# Nanobody substitutions against a Verrucomicrobiae plasmid stabilization protein

Target, a plasmid stabilization protein from Verrucomicrobiae: MTYEFHPAAEQEYADAAHWYEDQVEGLGGRFAAAIGQAVMSILKEPGRFQHLGDGLRVFRLNRWPYKLYYGYDQGGSHIRIVCVMHQKRQPEYWMERLRR

Starting nanobody, numbered sequentially along the chain: QVQLVETGGGLVQTGGSLRLSCKASGRTSLIQQMGWFRQAPGKERDFVAKIIFFTDETTYADSVKGRFTISRDNASNMVYLLMNNLKPEDTAVYYCAATESFSNTLFEPEDYDYWGQGTQVTVSS

Here is the predicted structure of the unmutated complex.
Amino acid sequence: MTYEFHPAAEQEYADAAHWYEDQVEGLGGRFAAAIGQAVMSILKEPGRFQHLGDGLRVFRLNRWPYKLYYGYDQGGSHIRIVCVMHQKRQPEYWMERLRR
Amino acid sequence: QVQLVETGGGLVQTGGSLRLSCKASGRTSLIQQMGWFRQAPGKERDFVAKIIFFTDETTYADSVKGRFTISRDNASNMVYLLMNNLKPEDTAVYYCAATESFSNTLFEPEDYDYWGQGTQVTVSS
């Protein structure tokens, strides 16, 4: 199974991880580990998490104020993380990423 | 802010073996993948192998499958490339590379954020 982050989602992750690391040494690494565990969970059971329609799903991090929005077609072999979104934001700003 | 240092290069005869090592130091907590590229004289820098830290997934260029093995030591920030059954075509400068990206589709030099200085591997006939 292949998986990738949309370039904008890659930047959102990188910005958050580096911001956390700048606040407290090691905190960015803990955030990165949480994102990695989320990706592993999605890869293991890509259809398990809340479905929002049209193959779009959301994974909510337990101890971090972030969500991962991802695309997964039923029976597909590819997962695309379209947003690493802070929970206080609204989804409209990244909806165009779904069109490619 | 991340430094990568390769060791273990050298001269070896055809059919021989070498083990390359790459030590990561500095702000390494955000590194998610490490790998090896190589550049032969007059050629571009080409993908050899990579390992994804959070899945332990390994990937190899077709030209080295079955001969090369990438591995890492979680405790020491070391990544290794064991190269067996070396051929003259394996002669190149080998570069260690690292990225903070989680994507498993990263096979081009521009996908990687950090680079070592390179170590020469020469395989004689």

All structures here are predicted, and every binding outcome is computed from them rather than measured.

## Candidate 1

With p.Ser29Thr in CDR1 and p.Ser103Pro and p.Asn104Tyr in CDR3, the modelled interface deteriorates sharply from the starting nanobody, which remains the parent sequence. Ser103 and Asn104 hydrogen-bond to the target backbone at Met1, Tyr3 and Phe5. Their replacements make none of these bonds, a likely cause, while position 29 stays peripheral.

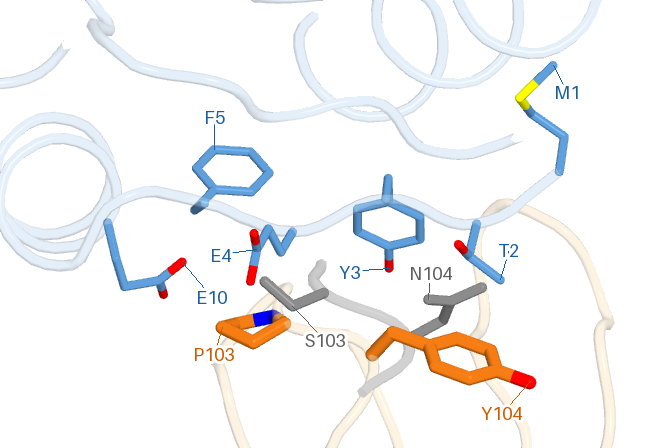
Substitutions p.Asn104Tyr and p.Ser103Pro near target Met1 to Phe5 and Glu10, with old side chains gray, new ones orange and target residues blue. In every panel, a dashed line is a polar contact in that particular model; the description keeps to bonds found in a majority of the models.

## Candidate 2

Pairing p.Phe54Leu in CDR2 with p.Asn104Tyr puts this candidate behind in the prediction. The smaller leucine keeps target Gly36 and Met40 but no longer reaches Tyr3 or Val39. Binder positions 103 and 104 again lose their hydrogen bonds, so both nonpolar and polar losses may contribute.

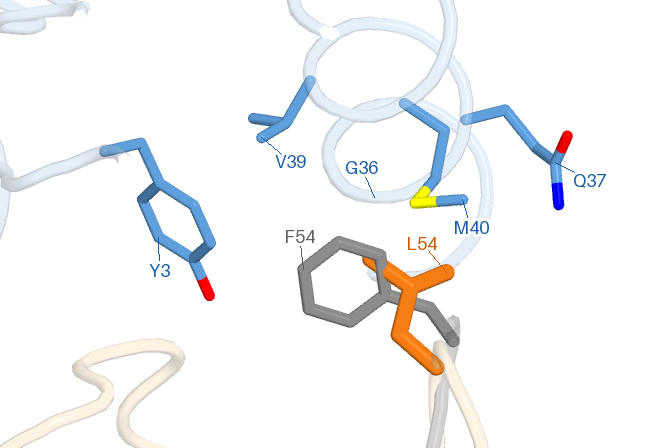
Substitution p.Phe54Leu beside target Tyr3, Gly36, Val39 and Met40.

## Candidate 3

The combination of p.Thr55Pro, p.Phe102Leu and p.Asn104Ser comes out behind in the prediction. Pro55 preserves contact with target Met40, but Leu102 gives up target Ala32 and Gly36, suggesting that it fills the site between the helices less fully. Ser104 touches target Tyr3 without asparagine's hydrogen bonds.

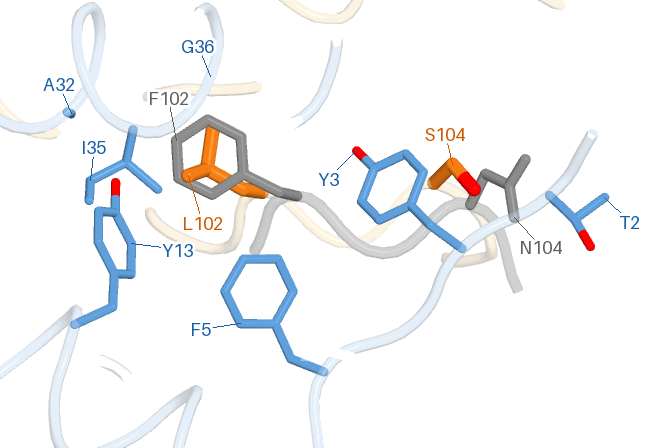
Substitutions p.Phe102Leu and p.Asn104Ser among target Tyr3, Phe5, Tyr13 and Ile35.

## Candidate 4

When p.Ser101Gly accompanies p.Asn104Tyr, the modelled interface deteriorates. Gly101 cannot form serine's hydrogen bond to target Glu10, although binder residues 102 and 103 now bond there instead. The likelier cost lies along the target strand, where Tyr104 only grazes Tyr3 and Ser103 releases the Phe5 backbone.

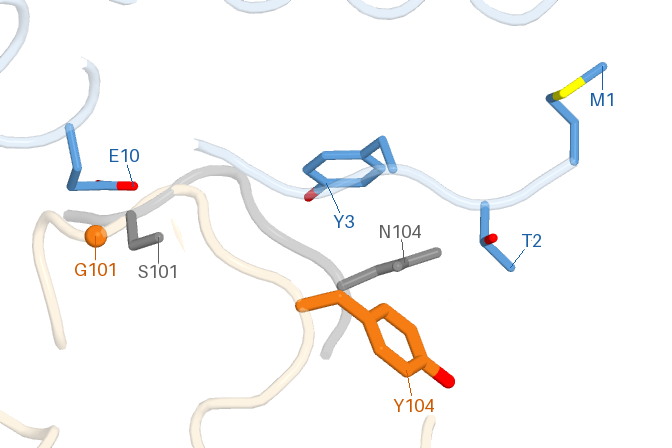
Substitutions p.Asn104Tyr and p.Ser101Gly near target Tyr3 and Glu10.

## Candidate 5

A candidate carrying p.Phe102Ser and p.Asn104Phe falls far behind in the prediction. Small, polar Ser102 abandons the nonpolar site formed by target Phe5, Tyr13, Ala32, Ile35 and Gly36, and Phe104 finds no lasting partner. Binder Phe54 moves onto target Phe5 and Tyr13, apparently without compensating.

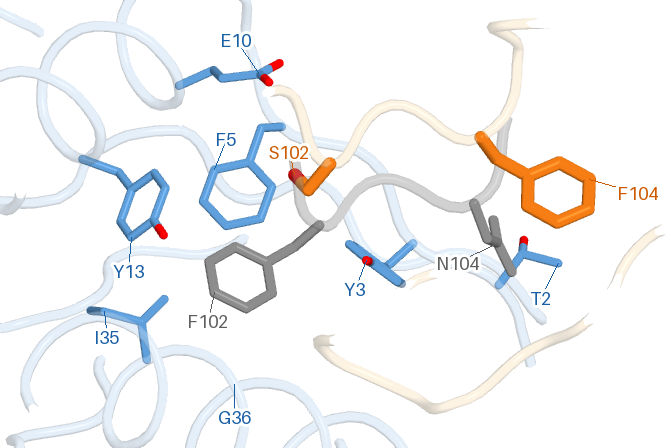
Substitutions p.Phe102Ser and p.Asn104Phe near target Tyr3, Phe5, Tyr13 and Ile35.

## Candidate 6

With p.Ser103Val and p.Asn104Met, the modelled interface deteriorates. Met104 still lies against target Thr2 and Tyr3, whereas Val103 only brushes Glu10. Neither side chain can hydrogen-bond to the target backbone, and nonpolar contact seems a poor replacement along this strand.

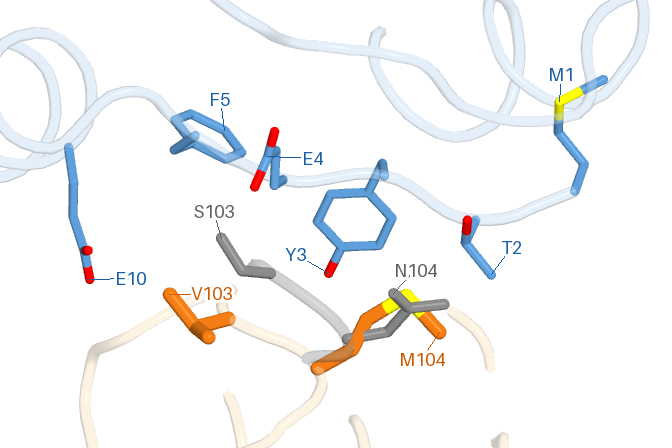
Substitutions p.Asn104Met and p.Ser103Val beside target Met1 to Phe5 and Glu10.

## Candidate 7

Together, p.Ser29Gly, p.Leu30Phe and p.Ser101Ile come out behind in the prediction. Leu30 nestles against target Ala17, His18 and Gly28; the bulkier phenylalanine leaves the first two for Glu21 and Gly29, perhaps fitting less well. Ile101 trades a hydrogen bond to target Glu10 for simple contact, and Gly29 of the binder contributes little.

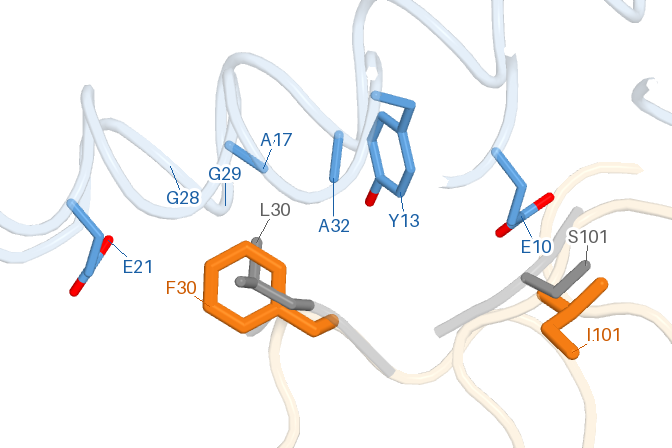
Substitutions p.Leu30Phe and p.Ser101Ile near target Glu10, Ala17, Glu21 and Gly28.

## Candidate 8

Introducing p.Ser29Arg and p.Phe102Met brings the candidate out ahead in the prediction, and it becomes the parent sequence. Where serine hardly reached the target, the long, positive Arg29 forms salt bridges with Glu21 and Glu25. Flexible Met102 keeps all of phenylalanine's contacts, so the site appears not to require a ring. The salt bridges plausibly drive the gain, though neither substitution is tested alone.

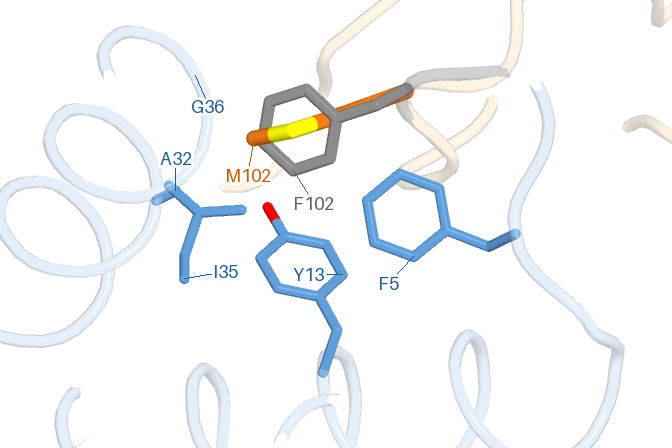
Substitution p.Phe102Met among target Phe5, Tyr13, Ala32, Ile35 and Gly36.

## Candidate 9

Adding p.Thr55Ser and p.Ser101Lys improves the modelled interface, and both are carried forward. Ser55 touches target Met40 as threonine did. Lys101 rests against target Glu10 in place of serine's hydrogen bond. Its positive charge may suit this acidic neighbour, but no salt bridge appears, so the contacts leave the gain largely unexplained.

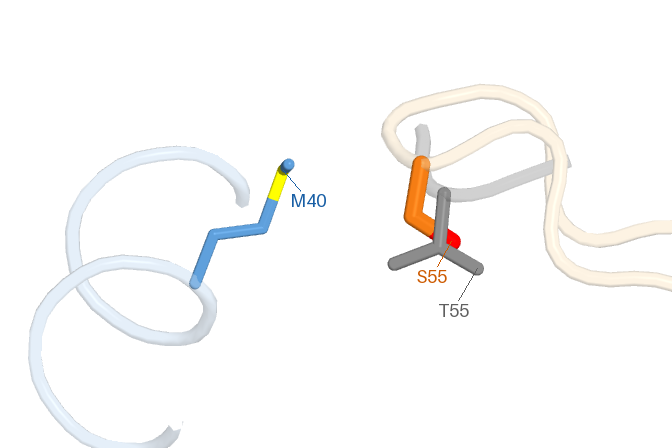
Substitution p.Thr55Ser beside target Met40.

## Candidate 10

With p.Phe53Leu in CDR2 and p.Leu106Val and p.Pro109Asp in CDR3, the candidate comes out ahead in the prediction and becomes the parent sequence. None of these positions holds the target before or after, so the effect is presumably indirect, through loop shape.

Binder Ile52 gains target Tyr3, and Ser103 adds contact with Phe5 and a backbone hydrogen bond to Glu10. Meanwhile, binder Arg27 loses its salt bridge to target Asp22, and Asn104 releases Met1 and Thr2, so those contacts appear dispensable.

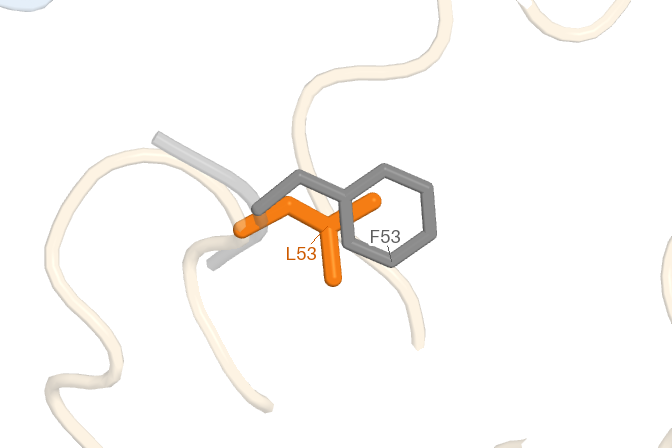
Substitution p.Phe53Leu, with no target residue close enough to be drawn.

## Candidate 11

After p.Ser55Lys and p.Glu100Asp, the modelled interface deteriorates. Lys55 still meets target Met40, the shorter Asp100 keeps the hydrogen bond to target His18, and binder Arg27 even regains its salt bridge to Asp22. These contacts do not explain the decline.

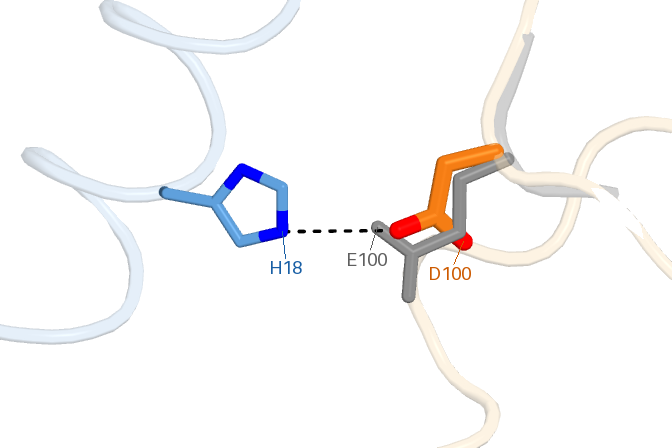
Substitution p.Glu100Asp beside target His18.

## Candidate 12

Combining p.Lys101Ser, p.Asn104Ser and p.Asp113Lys leaves the candidate behind in the prediction. The serines hydrogen-bond to target Glu10 and the Tyr3 backbone, respectively, and position 113 stays off the interface. However, binder Ile52 loses target Tyr3 and Ser103 loses Phe5, which may outweigh the new bonds.

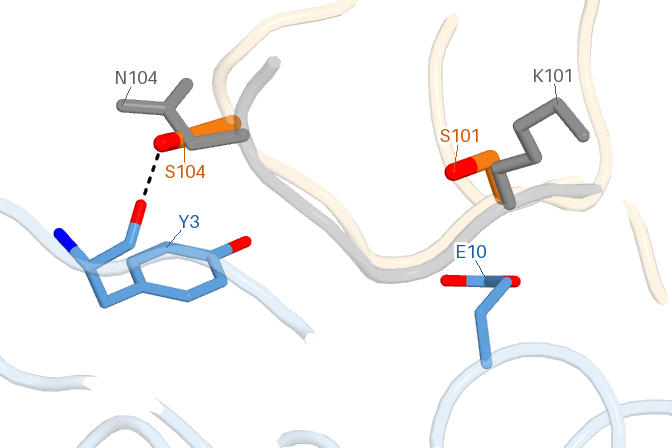
Substitutions p.Asn104Ser and p.Lys101Ser near target Tyr3 and Glu10.

## Candidate 13

Under p.Arg27Phe and p.Phe54Met, the modelled interface deteriorates greatly. Phe27 settles against target His18 and Glu21, while Met54 keeps phenylalanine's partners and adds Tyr3. Yet the nanobody docks differently and its Arg29 loses both salt bridges, suggesting that local gains come at the expense of overall placement.

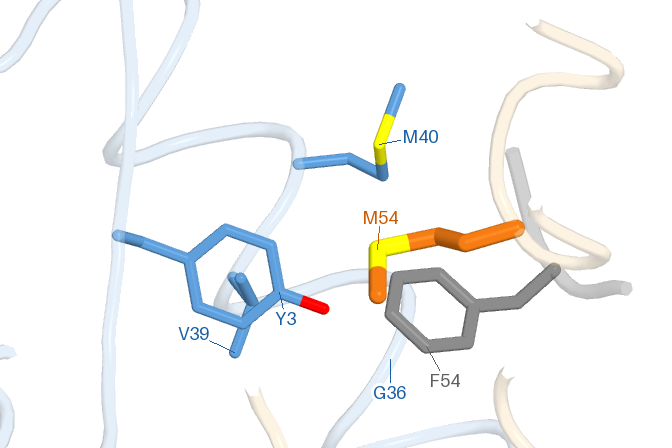
Substitution p.Phe54Met beside target Tyr3, Gly36, Val39 and Met40.

## Candidate 14

The set p.Leu30Tyr, p.Phe54Tyr and p.Ser103Gly comes out far behind in the prediction. Tyr30 leaves target Ala17 and Gly28, Tyr54 exchanges the Gly36, Val39 and Met40 patch for a hydrogen bond to Tyr3, and Gly103 loses serine's hydrogen bonds. The binder repositions and its Arg29 salt bridges break; any of the three could be responsible.

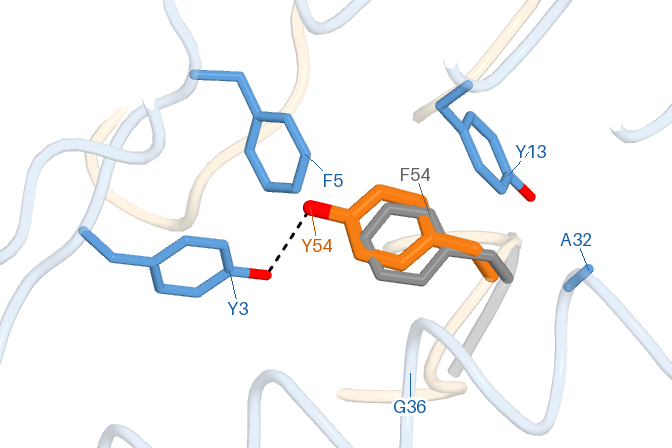
Substitution p.Phe54Tyr near target Tyr3, Phe5, Tyr13 and Gly36, with the old binder laid onto the new pose.

## Candidate 15

With p.Arg29Tyr and p.Asn104Ile, the modelled interface deteriorates. Uncharged Tyr29 retains target Gly26 but cannot form salt bridges with Glu21 and Glu25. Ile104 still touches target Tyr3, although the neighbouring Ser103 loses its hold on Phe5. The result is consistent with a preference for positive charge at binder position 29.

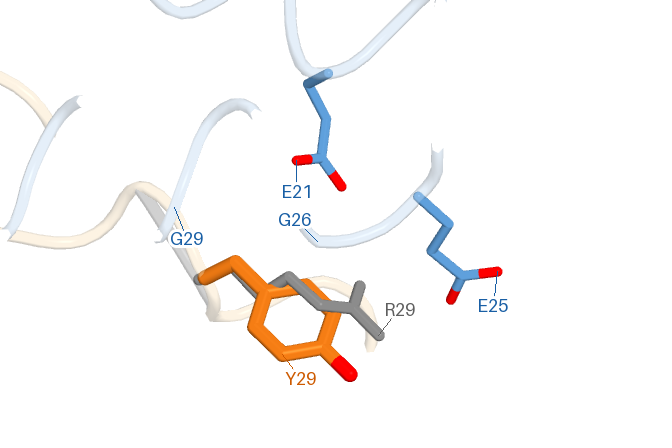
Substitution p.Arg29Tyr near target Glu21, Glu25, Gly26 and Gly29.

## Candidate 16

Substitutions p.Leu30Ser and p.Ser55Thr put the candidate far behind in the prediction. Ser30 loses all of leucine's contacts, the nanobody reorients, and its Arg29 parts from target Glu21 and Glu25. Thr55 touches target Gly36 and Met40 and was present in earlier parent sequences, so losing leucine is the likelier cause.

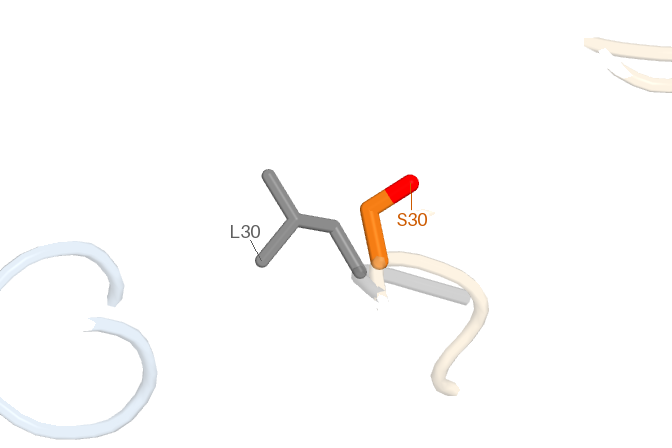
Substitution p.Leu30Ser, with the old binder laid onto the new pose and no target residue close enough to be drawn.

## Candidate 17

When p.Phe54Ser, p.Glu100Thr and p.Met102Leu are combined, the modelled interface deteriorates severely. Ser54 leaves the nonpolar patch around target Met40, and Thr100 replaces the hydrogen bond to His18 with a backbone bond to Tyr13. Leu102 misses target Gly36, as in candidate 3. The lost nonpolar contact probably accounts for much of the decline.

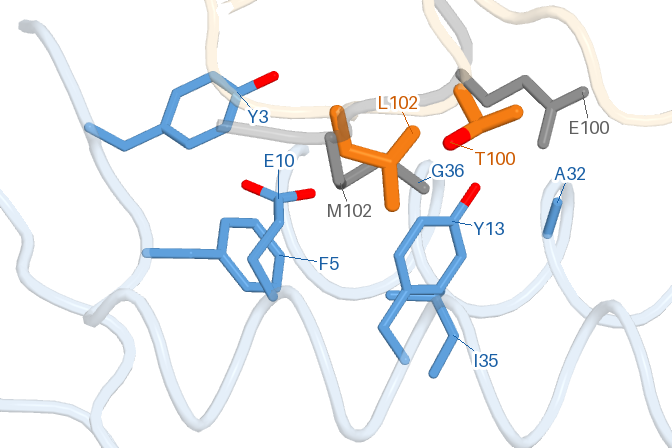
Substitutions p.Met102Leu and p.Glu100Thr near target Phe5, Glu10, Tyr13 and Ile35.

## Candidate 18

This candidate carries p.Leu30Asn, p.Ser55Asp and p.Lys101Arg, and comes out far behind in the prediction. Polar Asn30 merely skims target Ala14, and binder Arg29 again loses both salt bridges, suggesting that leucine helps position its neighbour. Asp55 keeps target Met40, while Arg101 scarcely reaches Glu10 despite retaining the positive charge.

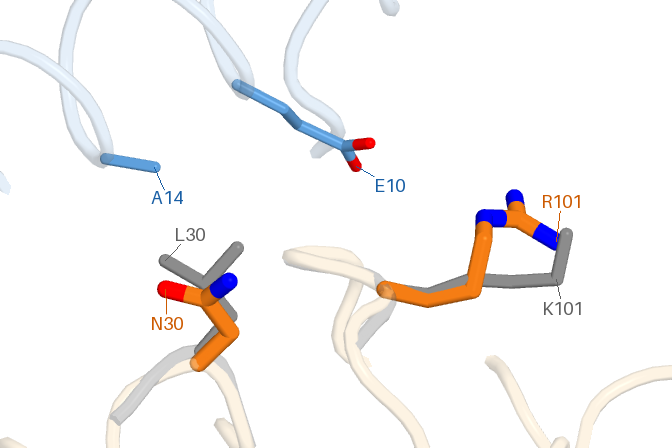
Substitutions p.Leu30Asn and p.Lys101Arg near target Glu10 and Ala14, with the old binder laid onto the new pose.

## Candidate 19

With p.Leu30Gln and p.Thr105Arg, the modelled interface deteriorates steeply. Arg105 gains a salt bridge to target Glu4 and contacts with Thr2 and His78, but Gln30 leaves leucine's site for Ala14. The binder changes position and its Arg29 loses target Glu25 and Gly26. The new salt bridge apparently cannot offset this disruption of CDR1.

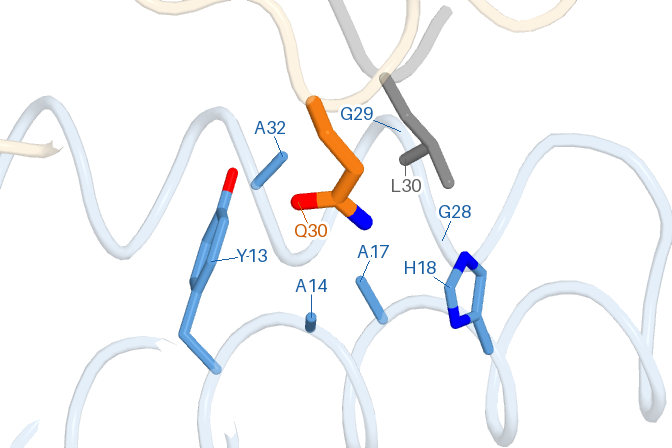
Substitution p.Leu30Gln near target Ala14, Ala17, His18 and Gly28.

## Final design and target preferences

Candidate 10 is the best overall, with a confidently modelled interface, and comes out far ahead of the starting nanobody in the prediction. It carries p.Ser29Arg, p.Phe53Leu, p.Thr55Ser, p.Ser101Lys, p.Phe102Met, p.Leu106Val and p.Pro109Asp.

Final sequence: QVQLVETGGGLVQTGGSLRLSCKASGRTRLIQQMGWFRQAPGKERDFVAKIILFSDETTYADSVKGRFTISRDNASNMVYLLMNNLKPEDTAVYYCAATEKMSNTVFEDEDYDYWGQGTQVTVSS

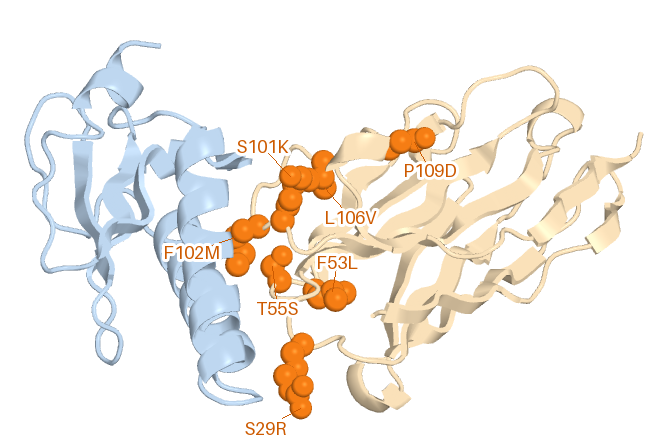
The whole final complex, with the target pale blue, the binder pale orange and side chains that differ from the start as orange spheres.

Because substitutions always come in groups, preferences at single positions are inferences. In CDR1, the predictions favor Arg29, which reaches target Glu21 and Glu25, beside a medium-sized aliphatic Leu30 against Ala17, His18 and Gly28. In CDR2, they favor a nonpolar ring, Phe54, over target Gly36, Val39 and Met40, with a small Ser55 alongside.

In CDR3, they favor methionine or phenylalanine at 102 to fill the site lined by target Phe5, Tyr13, Ile35 and Gly36. Polar residues flank it: Glu100 bonds to target His18, Lys101 lies against Glu10, and Ser103 and Asn104 follow the strand at Phe5 and Tyr3.

The predictions argue against polar or aromatic replacements for Leu30, serine at 54 or 102, and nonpolar or aromatic side chains at 103 and 104. They also disfavor new contacts that come with a displaced nanobody and broken Arg29 salt bridges.